Client: The target is the DNA-binding domain-containing protein of the methylated-DNA-[protein]-cysteine S-methyltransferase family, from Dermacoccus: MSAAGGTSRSEPRPHERAREELRERVVEVVHDVPEGAVTTYGDIAAVVGTGARQVGRIMSEGDAAWPWWRVTNAAGRLPEHLQAEALAAYREEGTPIRGDHADLRRARWRPGFDE

The starting binder is a nanobody: QVQLVESGGGVVQTGDSLMLSCTVSGHDLRYNVMGWFRQTPRKQREFVAAIFWLVGTPIYGNSVKGRFTVSRDNAKNMVYLRMNSLKPEDTAVYFCAVLPPNYQNDFDPDRAKYWGQGTQVTVSS

A model of the two together, with the target as the first chain:
């Protein structure tokens, strides 16, 4: 997790501020994903008004302390180098698994659908 | 029970401004999109503006961009449409709607979960 710090830097440009705000909202949704469930880059994109590719970029730049294993692509997979660690987390959390990845049919949580 | 109630419509002159309000009760809006649509006789409902509730990001239809502003008040569960520089072609019944998460990257009225009753806006020349 990045060190918490004040924002005493120069005033960010409008595009930079918008990206920071988007990142903050994506992080909020990531932390809303329940233990034992996963959501997709596309599911998050649909509620923050961006694309799945941009969400994936935000996740790749994210903090190791985030529950990152709970956010996958549309197939239930993460980047190859993270799959083993994600599977360990799924087993610990009781997340349904299909082969070497999350079983989206059983594990998927979609923001705005599962009250 | 989910209810959407629009208010603020009326008769105004070309160049005037109006603010529409929509109060939503009985539904958690956190991950939803709130939309404004309008309809004239003989036409399908036209997308006007939307706001992603969680982030507050607005999206506008091309015919209103730069003139209309959508906003929301989280605490009051309300969405607003401020309409500036009104023209006769803005005359319509305006509806607010609750839309599901935006998977299709469009604002198709057929996907709306709930609709308000509509409020008439009439712009005289």
């Amino acid at each position: 997790m990045s060190a918490a710090g004040g924002t005493s830097r120069s005033e960010p440009r409008p595009h930079e501020r918008a990206r920071e705000e988007l990142r903050e909202r994506v992080v909020e949704v990531v932390h809303d994903v329940p233990e034992g469930a996963v959501t997709t880059y596309g599911d998050i994109a649909a509620v923050v008004g961006t694309g799945a590719r941009q969400v994936g970029r935000i996740m790749s730049e994210g903090d190791a302390a985030w529950p990152w294993w709970r956010v996958t692509n549309a197939a239930g997979r993460l980047p190859e180098h993270l799959q083993a660690e994600a599977l360990a987390a799924y087993r610990e959390e009781g997340t349904p698994i299909r082969g070497d990845h999350a079983d989206l049919r059983r594990a998927r949580w979609r923001p705005g659908f599962d009250e | 029970q989910v209810q959407l109630v629009e208010s603020g419509g009326g008769v105004v002159q070309t160049g005037d401004s109006l603010m529409l309000s929509c109060t939503v009760s009985g539904h958690d809006l956190r991950y939803n999109v709130m939309g404004w649509f309008r309809q004239t006789p003989r036409k399908q409902r036209e997308f006007v503006a939307a706001i992603f509730w969680l982030v507050g990001t607005p999206i506008y239809g091309n015919s209103v961009k730069g003139r209309f502003t959508v906003s929301r008040d989280n605490a009051k569960n309300m969405v607003y449409l401020r309409m500036n520089s009104l023209k006769p072609e803005d005359t319509a019944v305006y509806f607010c709607a609750v839309l599901p998460p935006n998977y299709q990257n469009d604002f198709d009225p057929d996907r709306a979960k709930y609709w308000g009753q509509g409020t008439q806006v009439t712009v005289s020349s």

Where does it sit?

Consultant: On the target's helical residues R25, E28, V29, D32 and A46 to V48, and loop residues G49, W109, P111 to F113 and E115. Numbering is sequential along each chain, with no antibody scheme. Structures and outcomes alike are computed predictions, not measurements. Each trial is compared with the parent sequence, the best design so far.

Client: Does Y31F+P101I strengthen or weaken the complex?

Consultant: It is predicted to weaken it greatly, leaving no reliable pose. The binder's Y31 in CDR1 lies against the target's V29, V47, W109, P111 and G112 and hydrogen-bonds to D32, which phenylalanine cannot do. The binder's P101 in CDR3 rests on the target's A46, V47 and F113. Either change could be responsible.

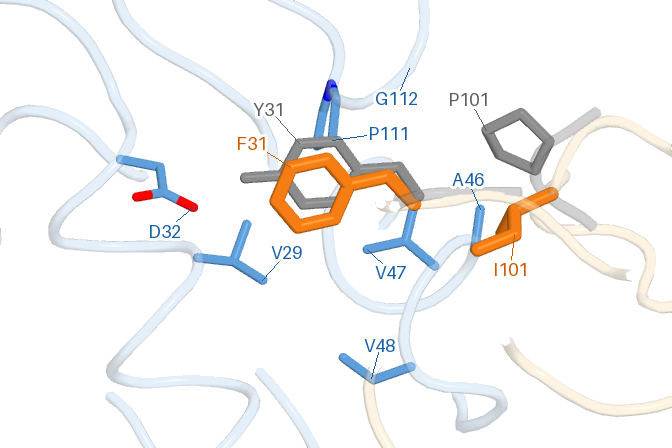
Y31F+P101I overlaid on the parent pose near the target's D32 and V47, with old side chains gray, new ones orange and target residues blue. Only one of the repeated predictions is pictured each time, with dashes for its possible hydrogen bonds; only those that persist from model to model count as bonds in the text.

Client: Should R30N+Y31N bind worse than the parent sequence?

Consultant: Yes, far worse in the prediction, with no dependable placement. Asparagine lacks the charge for the binder's R30 salt bridge to the target's D32, and the ring that position 31 buries. Both losses plausibly matter.

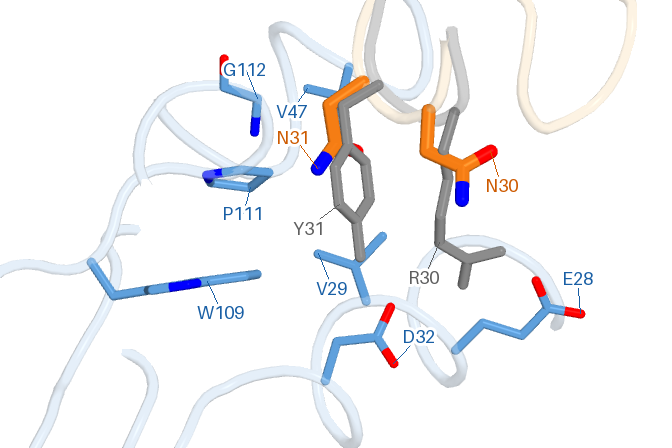
R30N+Y31N overlaid on the parent pose beside the target's E28, V29 and D32.

Client: How does V55D+Y103I fare?

Consultant: Much worse, as modelled, and its pose is uncertain. The binder's V55 in CDR2 touches the target's R25 and V48, so aspartate puts charge beside a nonpolar side chain. Isoleucine cannot keep the hydrogen bond from the binder's Y103 to the target's D43. The two effects cannot be separated.

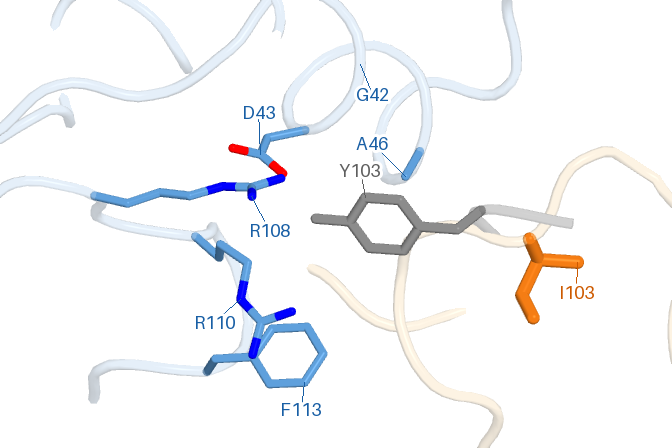
Y103I overlaid on the parent pose near the target's D43, A46 and F113.

Client: What does Y31H alone do to binding?

Consultant: Predicted binding becomes far weaker, with no convincing pose. Histidine can still hydrogen-bond, but it is smaller and more polar than tyrosine. In this parent it may cover the target's V29, V47 and W109 too poorly.

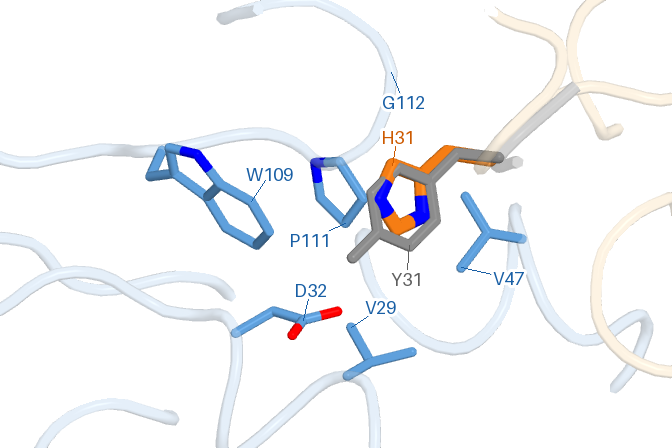
Y31H overlaid on the parent pose among the target's V29, D32, V47 and W109.

Client: Is the complex stronger or weaker with R30G+Y103W?

Consultant: Much weaker by prediction, and the binder has no trustworthy position. Glycine removes the salt bridge to the target's D32. Tryptophan brings a larger ring where tyrosine meets the target's D43, A46 and F113, and might not fit.

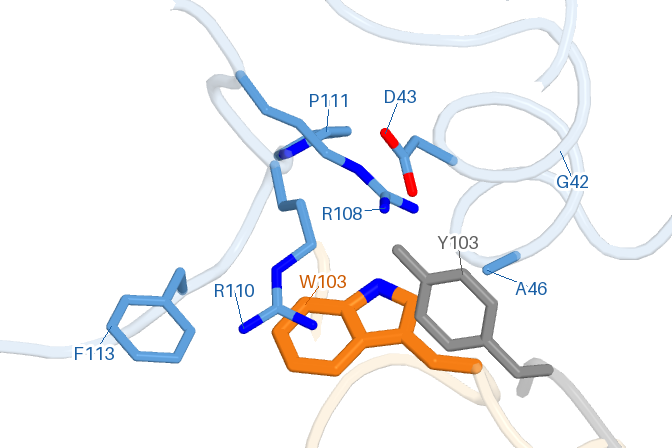
Y103W near the target's D43, A46 and F113.

Client: Would F52R+Y103D bind worse than the parent sequence?

Consultant: No, it should bind far better, and it becomes the parent sequence. The binder's F52 in CDR2 lies on the target's V48 and G49. Arginine keeps G49 and hydrogen-bonds to the backbone of A46. Aspartate at binder position 103 gives up the target's D43 and F113 but still touches A46.

Elsewhere, the binder's N32 gains a hydrogen bond to the target's G112 backbone, and the binder's L54 meets the target's V47. The binder's N102 loses its backbone bond to A46, and its Y31 trades contact with the target's G112 for packing on D32. The pair may let the loops settle better, but neither edit earns the credit alone.

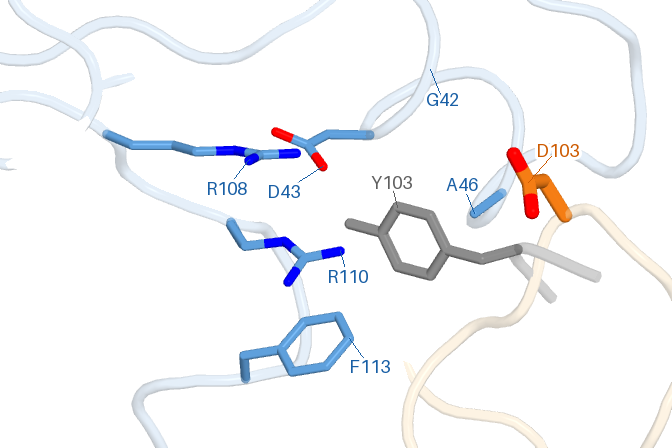
Y103D beside the target's D43, A46 and F113.

Client: How does R30N+Y31G compare?

Consultant: It is predicted to fare far worse, without a credible pose. The binder's R30 now forms salt bridges with the target's E28 and D32, which asparagine cannot. Glycine also removes the whole side chain that lies against the target's V29, V47, W109 and P111.

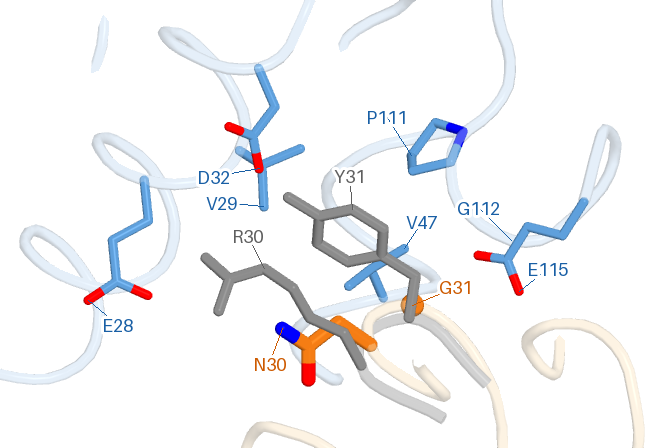
R30N+Y31G overlaid on the parent pose near the target's E28, D32 and V47.

Client: What follows from P101I+K113G?

Consultant: Predicted binding becomes weaker, and the pose shifts. The binder's P101 lies on the target's A46, V47, G112 and F113, whereas isoleucine meets D43, V47 and P111. Glycine removes the hydrogen bond from the binder's K113 to the target's G112 backbone. The binder's N32 and R52 also lose their bonds to the target backbone, and new packing elsewhere apparently fails to compensate.

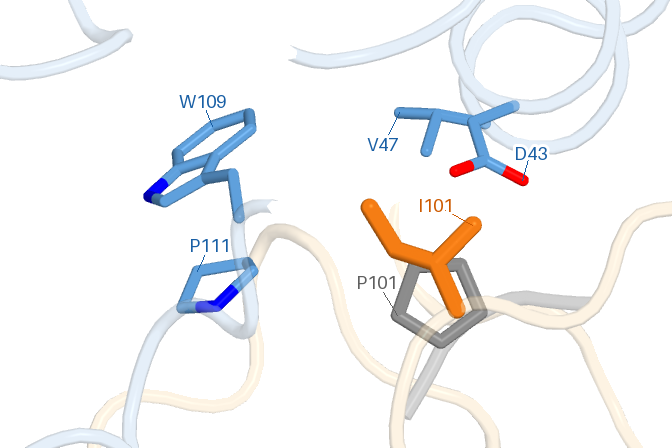
P101I near the target's D43, V47 and P111, with the old binder overlaid on the new pose.

Client: Does Y31H strengthen or weaken the complex in the present parent sequence?

Consultant: It strengthens it in the prediction, and is carried forward. Like tyrosine, histidine touches the target's V47, W109 and P111 and hydrogen-bonds to D32, but it also bonds to E115. Its two ring nitrogens may suit these acidic neighbours. The same edit is far worse in the starting design, so its benefit appears to depend on F52R+Y103D.

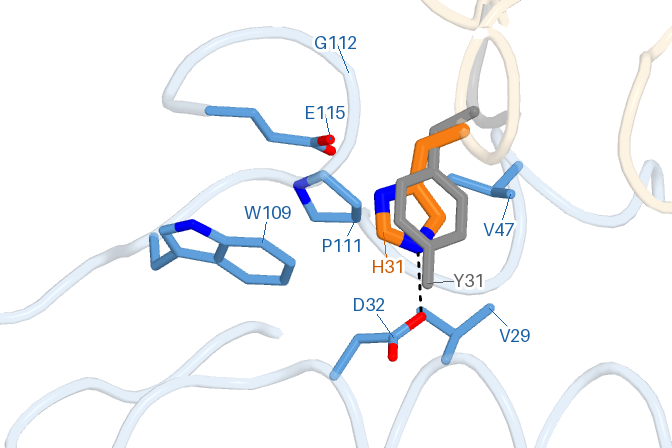
Y31H among the target's D32, V47, W109 and E115.

Client: Should D28T+R30K bind worse than the parent sequence?

Consultant: No, it is expected to bind better, and becomes the new parent sequence. Lysine keeps arginine's salt bridges to the target's E28 and D32 and adds packing against E28. Neither residue at binder position 28 makes a steady contact, though threonine removes a negative charge near an acidic surface. Either edit could supply the gain.

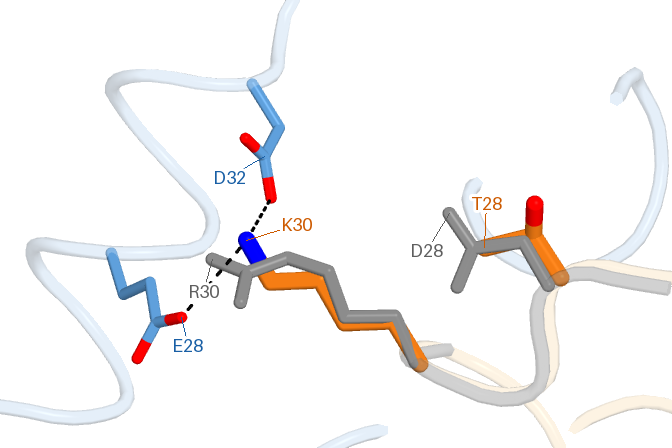
D28T+R30K beside the target's E28 and D32.

Client: How does R52F+D103Y fare?

Consultant: Far worse, by prediction, with no reliable pose. It restores the starting aromatic residues, removing the arginine that bonds to the target's A46 backbone and returning a bulky ring beside A46. This supports the value of the earlier pair without separating its members.

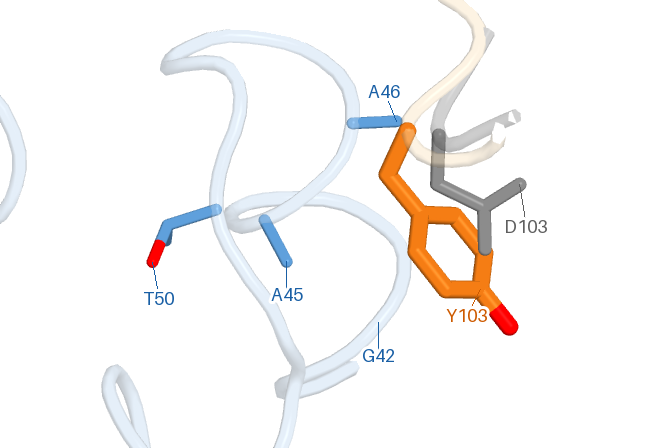
D103Y near the target's G42, A45 and A46.

Client: What consequence does N102S+D103E have?

Consultant: Predicted binding is about unchanged, so the parent sequence stays. Binder position 102 only grazes the target's A46 with either residue. Glutamate at 103 keeps the charge and reaches the target's A45 as well as A46, with no evident benefit.

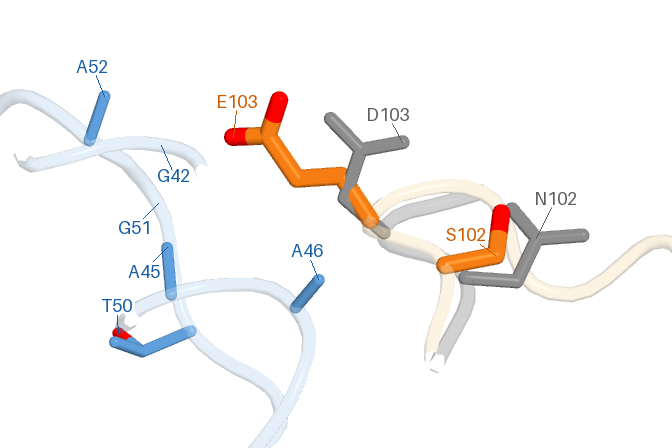
N102S+D103E near the target's A45, A46 and T50.

Client: Does R52K+R111K strengthen or weaken the complex?

Consultant: It is predicted to weaken it. Lysine at binder position 52 keeps both the bond to the target's A46 backbone and the contact with G49. The binder's R111 only brushes the target's F113, and lysine there has no steady contact. These small differences do not readily explain the drop.

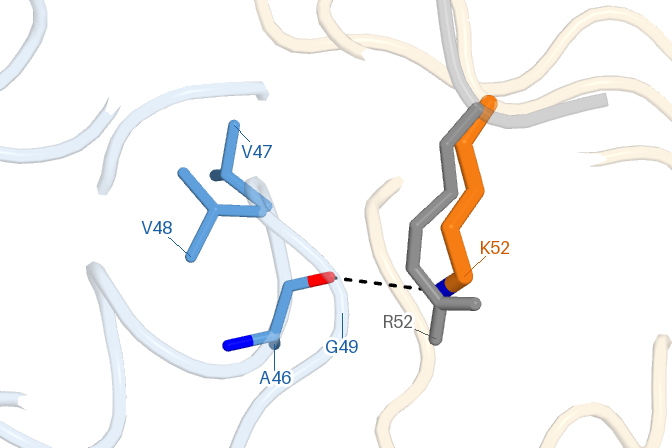
R52K beside the target's A46 to G49.

Client: Would R52S+L54K bind worse than the parent sequence?

Consultant: Yes, much worse as computed, with no dependable pose. Serine is probably too short to reach the target's A46 backbone. The binder's L54 rests on the target's R25 and V47, so lysine would put positive charge beside an arginine and a nonpolar patch. Both could hurt.

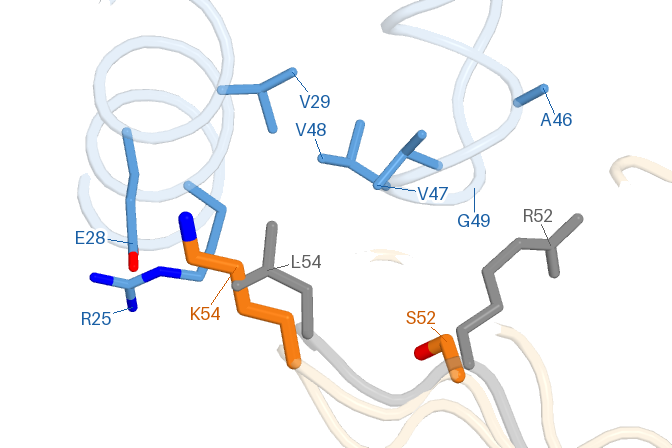
R52S+L54K overlaid on the parent pose near the target's R25, A46 and V47.

Client: How does P100I compare?

Consultant: It fares about equally in the prediction and is not kept. Isoleucine lies on the target's F113, as proline does. The binder's P101 loses that contact, and its K113 moves its hydrogen bond from the target's G112 backbone to that of E115. The rearrangement seems to cost little.

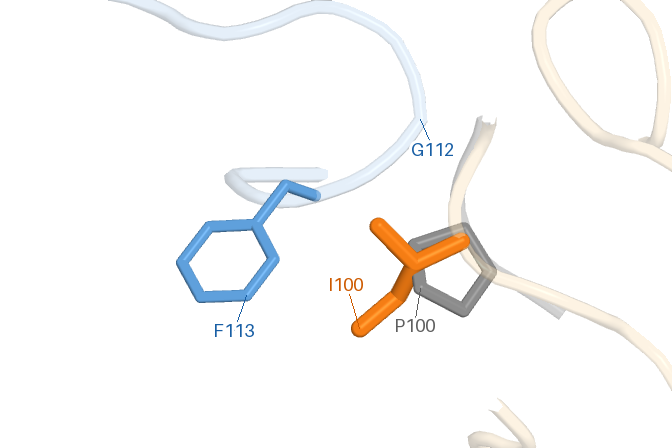
P100I beside the target's G112 and F113.

Client: What does L54F do to binding?

Consultant: Predicted binding becomes weaker. Phenylalanine keeps leucine's contacts with the target's R25 and V47 and adds E28, V29 and V48. Broader contact is no guarantee of a better fit, and the rigid ring may crowd this spot.

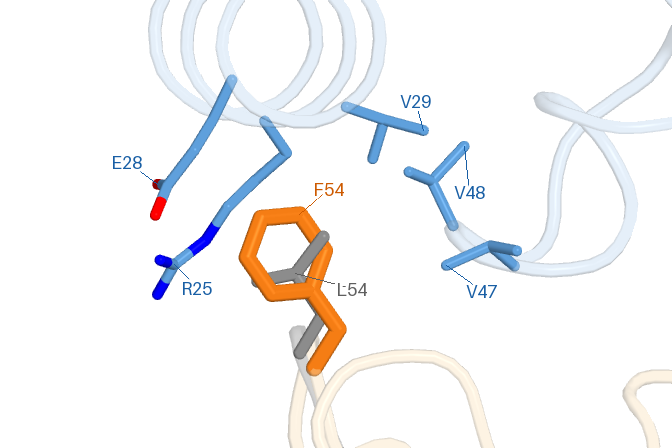
L54F among the target's R25, E28, V29, V47 and V48.

Client: Is the complex stronger or weaker with K30S+H31F?

Consultant: Much weaker, as modelled. Serine loses the salt bridges to the target's E28 and D32. Phenylalanine retains most of histidine's packing but cannot hydrogen-bond to the target's D32 or E115. This suggests that packing alone is not enough for this part of CDR1.

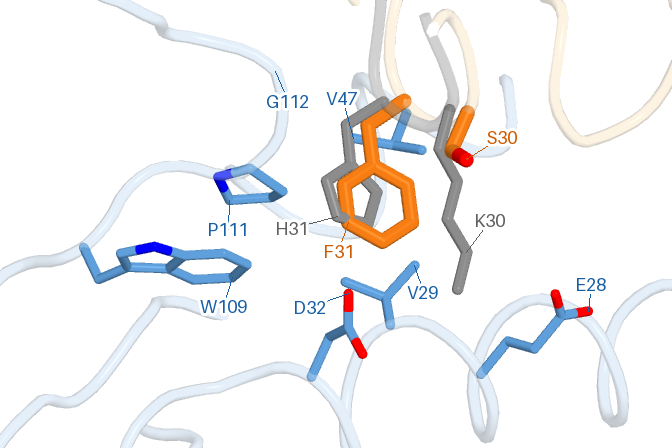
K30S+H31F near the target's E28, D32, V47 and W109.

Client: Should K30S+L54F bind worse than the parent sequence?

Consultant: Yes, it is predicted to bind far worse. Phenylalanine again spreads onto the target's E28 and V29, while serine gives up the salt bridges and just skims the target's E115. The binder's H31 also loses contact with the target's W109. The fall exceeds that of L54F alone, which points to a real cost in losing the lysine.

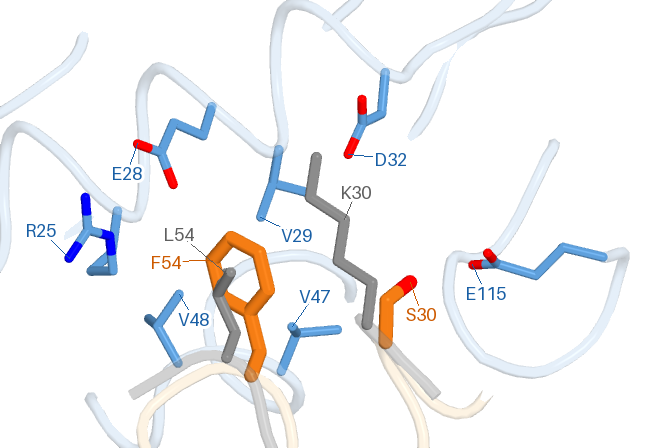
K30S+L54F near the target's R25, E28, D32 and V47.

Client: Which design is best overall?

Consultant: The one carrying D28T+R30K+Y31H+F52R+Y103D. It has a confidently modelled interface and is predicted to bind far better than the start: QVQLVESGGGVVQTGDSLMLSCTVSGHTLKHNVMGWFRQTPRKQREFVAAIRWLVGTPIYGNSVKGRFTVSRDNAKNMVYLRMNSLKPEDTAVYFCAVLPPNDQNDFDPDRAKYWGQGTQVTVSS

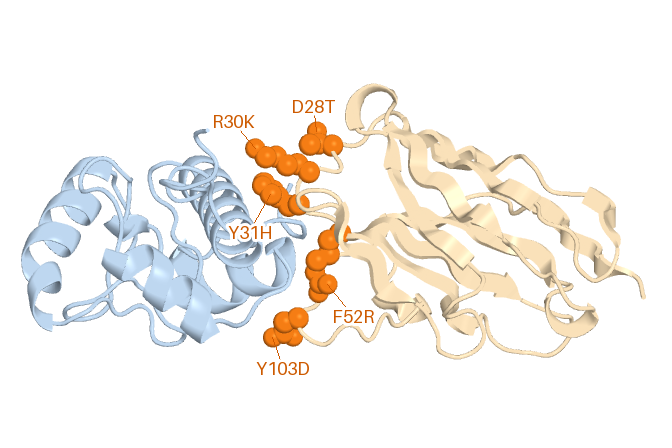
The final complex, with the target pale blue, the binder pale orange and side chains that differ from the start as orange spheres.

Client: What does this target want from a binder?

Consultant: The predictions favor a positive side chain at binder position 30, facing the target's E28 and D32. At 31 they favor a hydrogen-bonding ring that covers the target's V47, W109 and P111. Histidine does best, but only with R52 and D103 in the binder.

Those residues are favored as a pair, with arginine reaching the target's A46 backbone and a small acidic residue resting on A46. The binder's N32 and K113 bond to the target's G112 backbone. Modest nonpolar side chains supply the packing: the binder's L54 and V55 against the target's R25, V47 and V48, and its P101 between the target's A46 and F113. Binder position 100 tolerates isoleucine, and 102 and 103 together tolerate serine and glutamate.

The predictions argue against losing the charge at binder position 30, removing the ring or its polar group at 31, enlarging 54 to phenylalanine, and restoring aromatics at both 52 and 103. Charge at 54 or 55 and replacement of P101 also look unfavorable, though these appear only alongside other edits.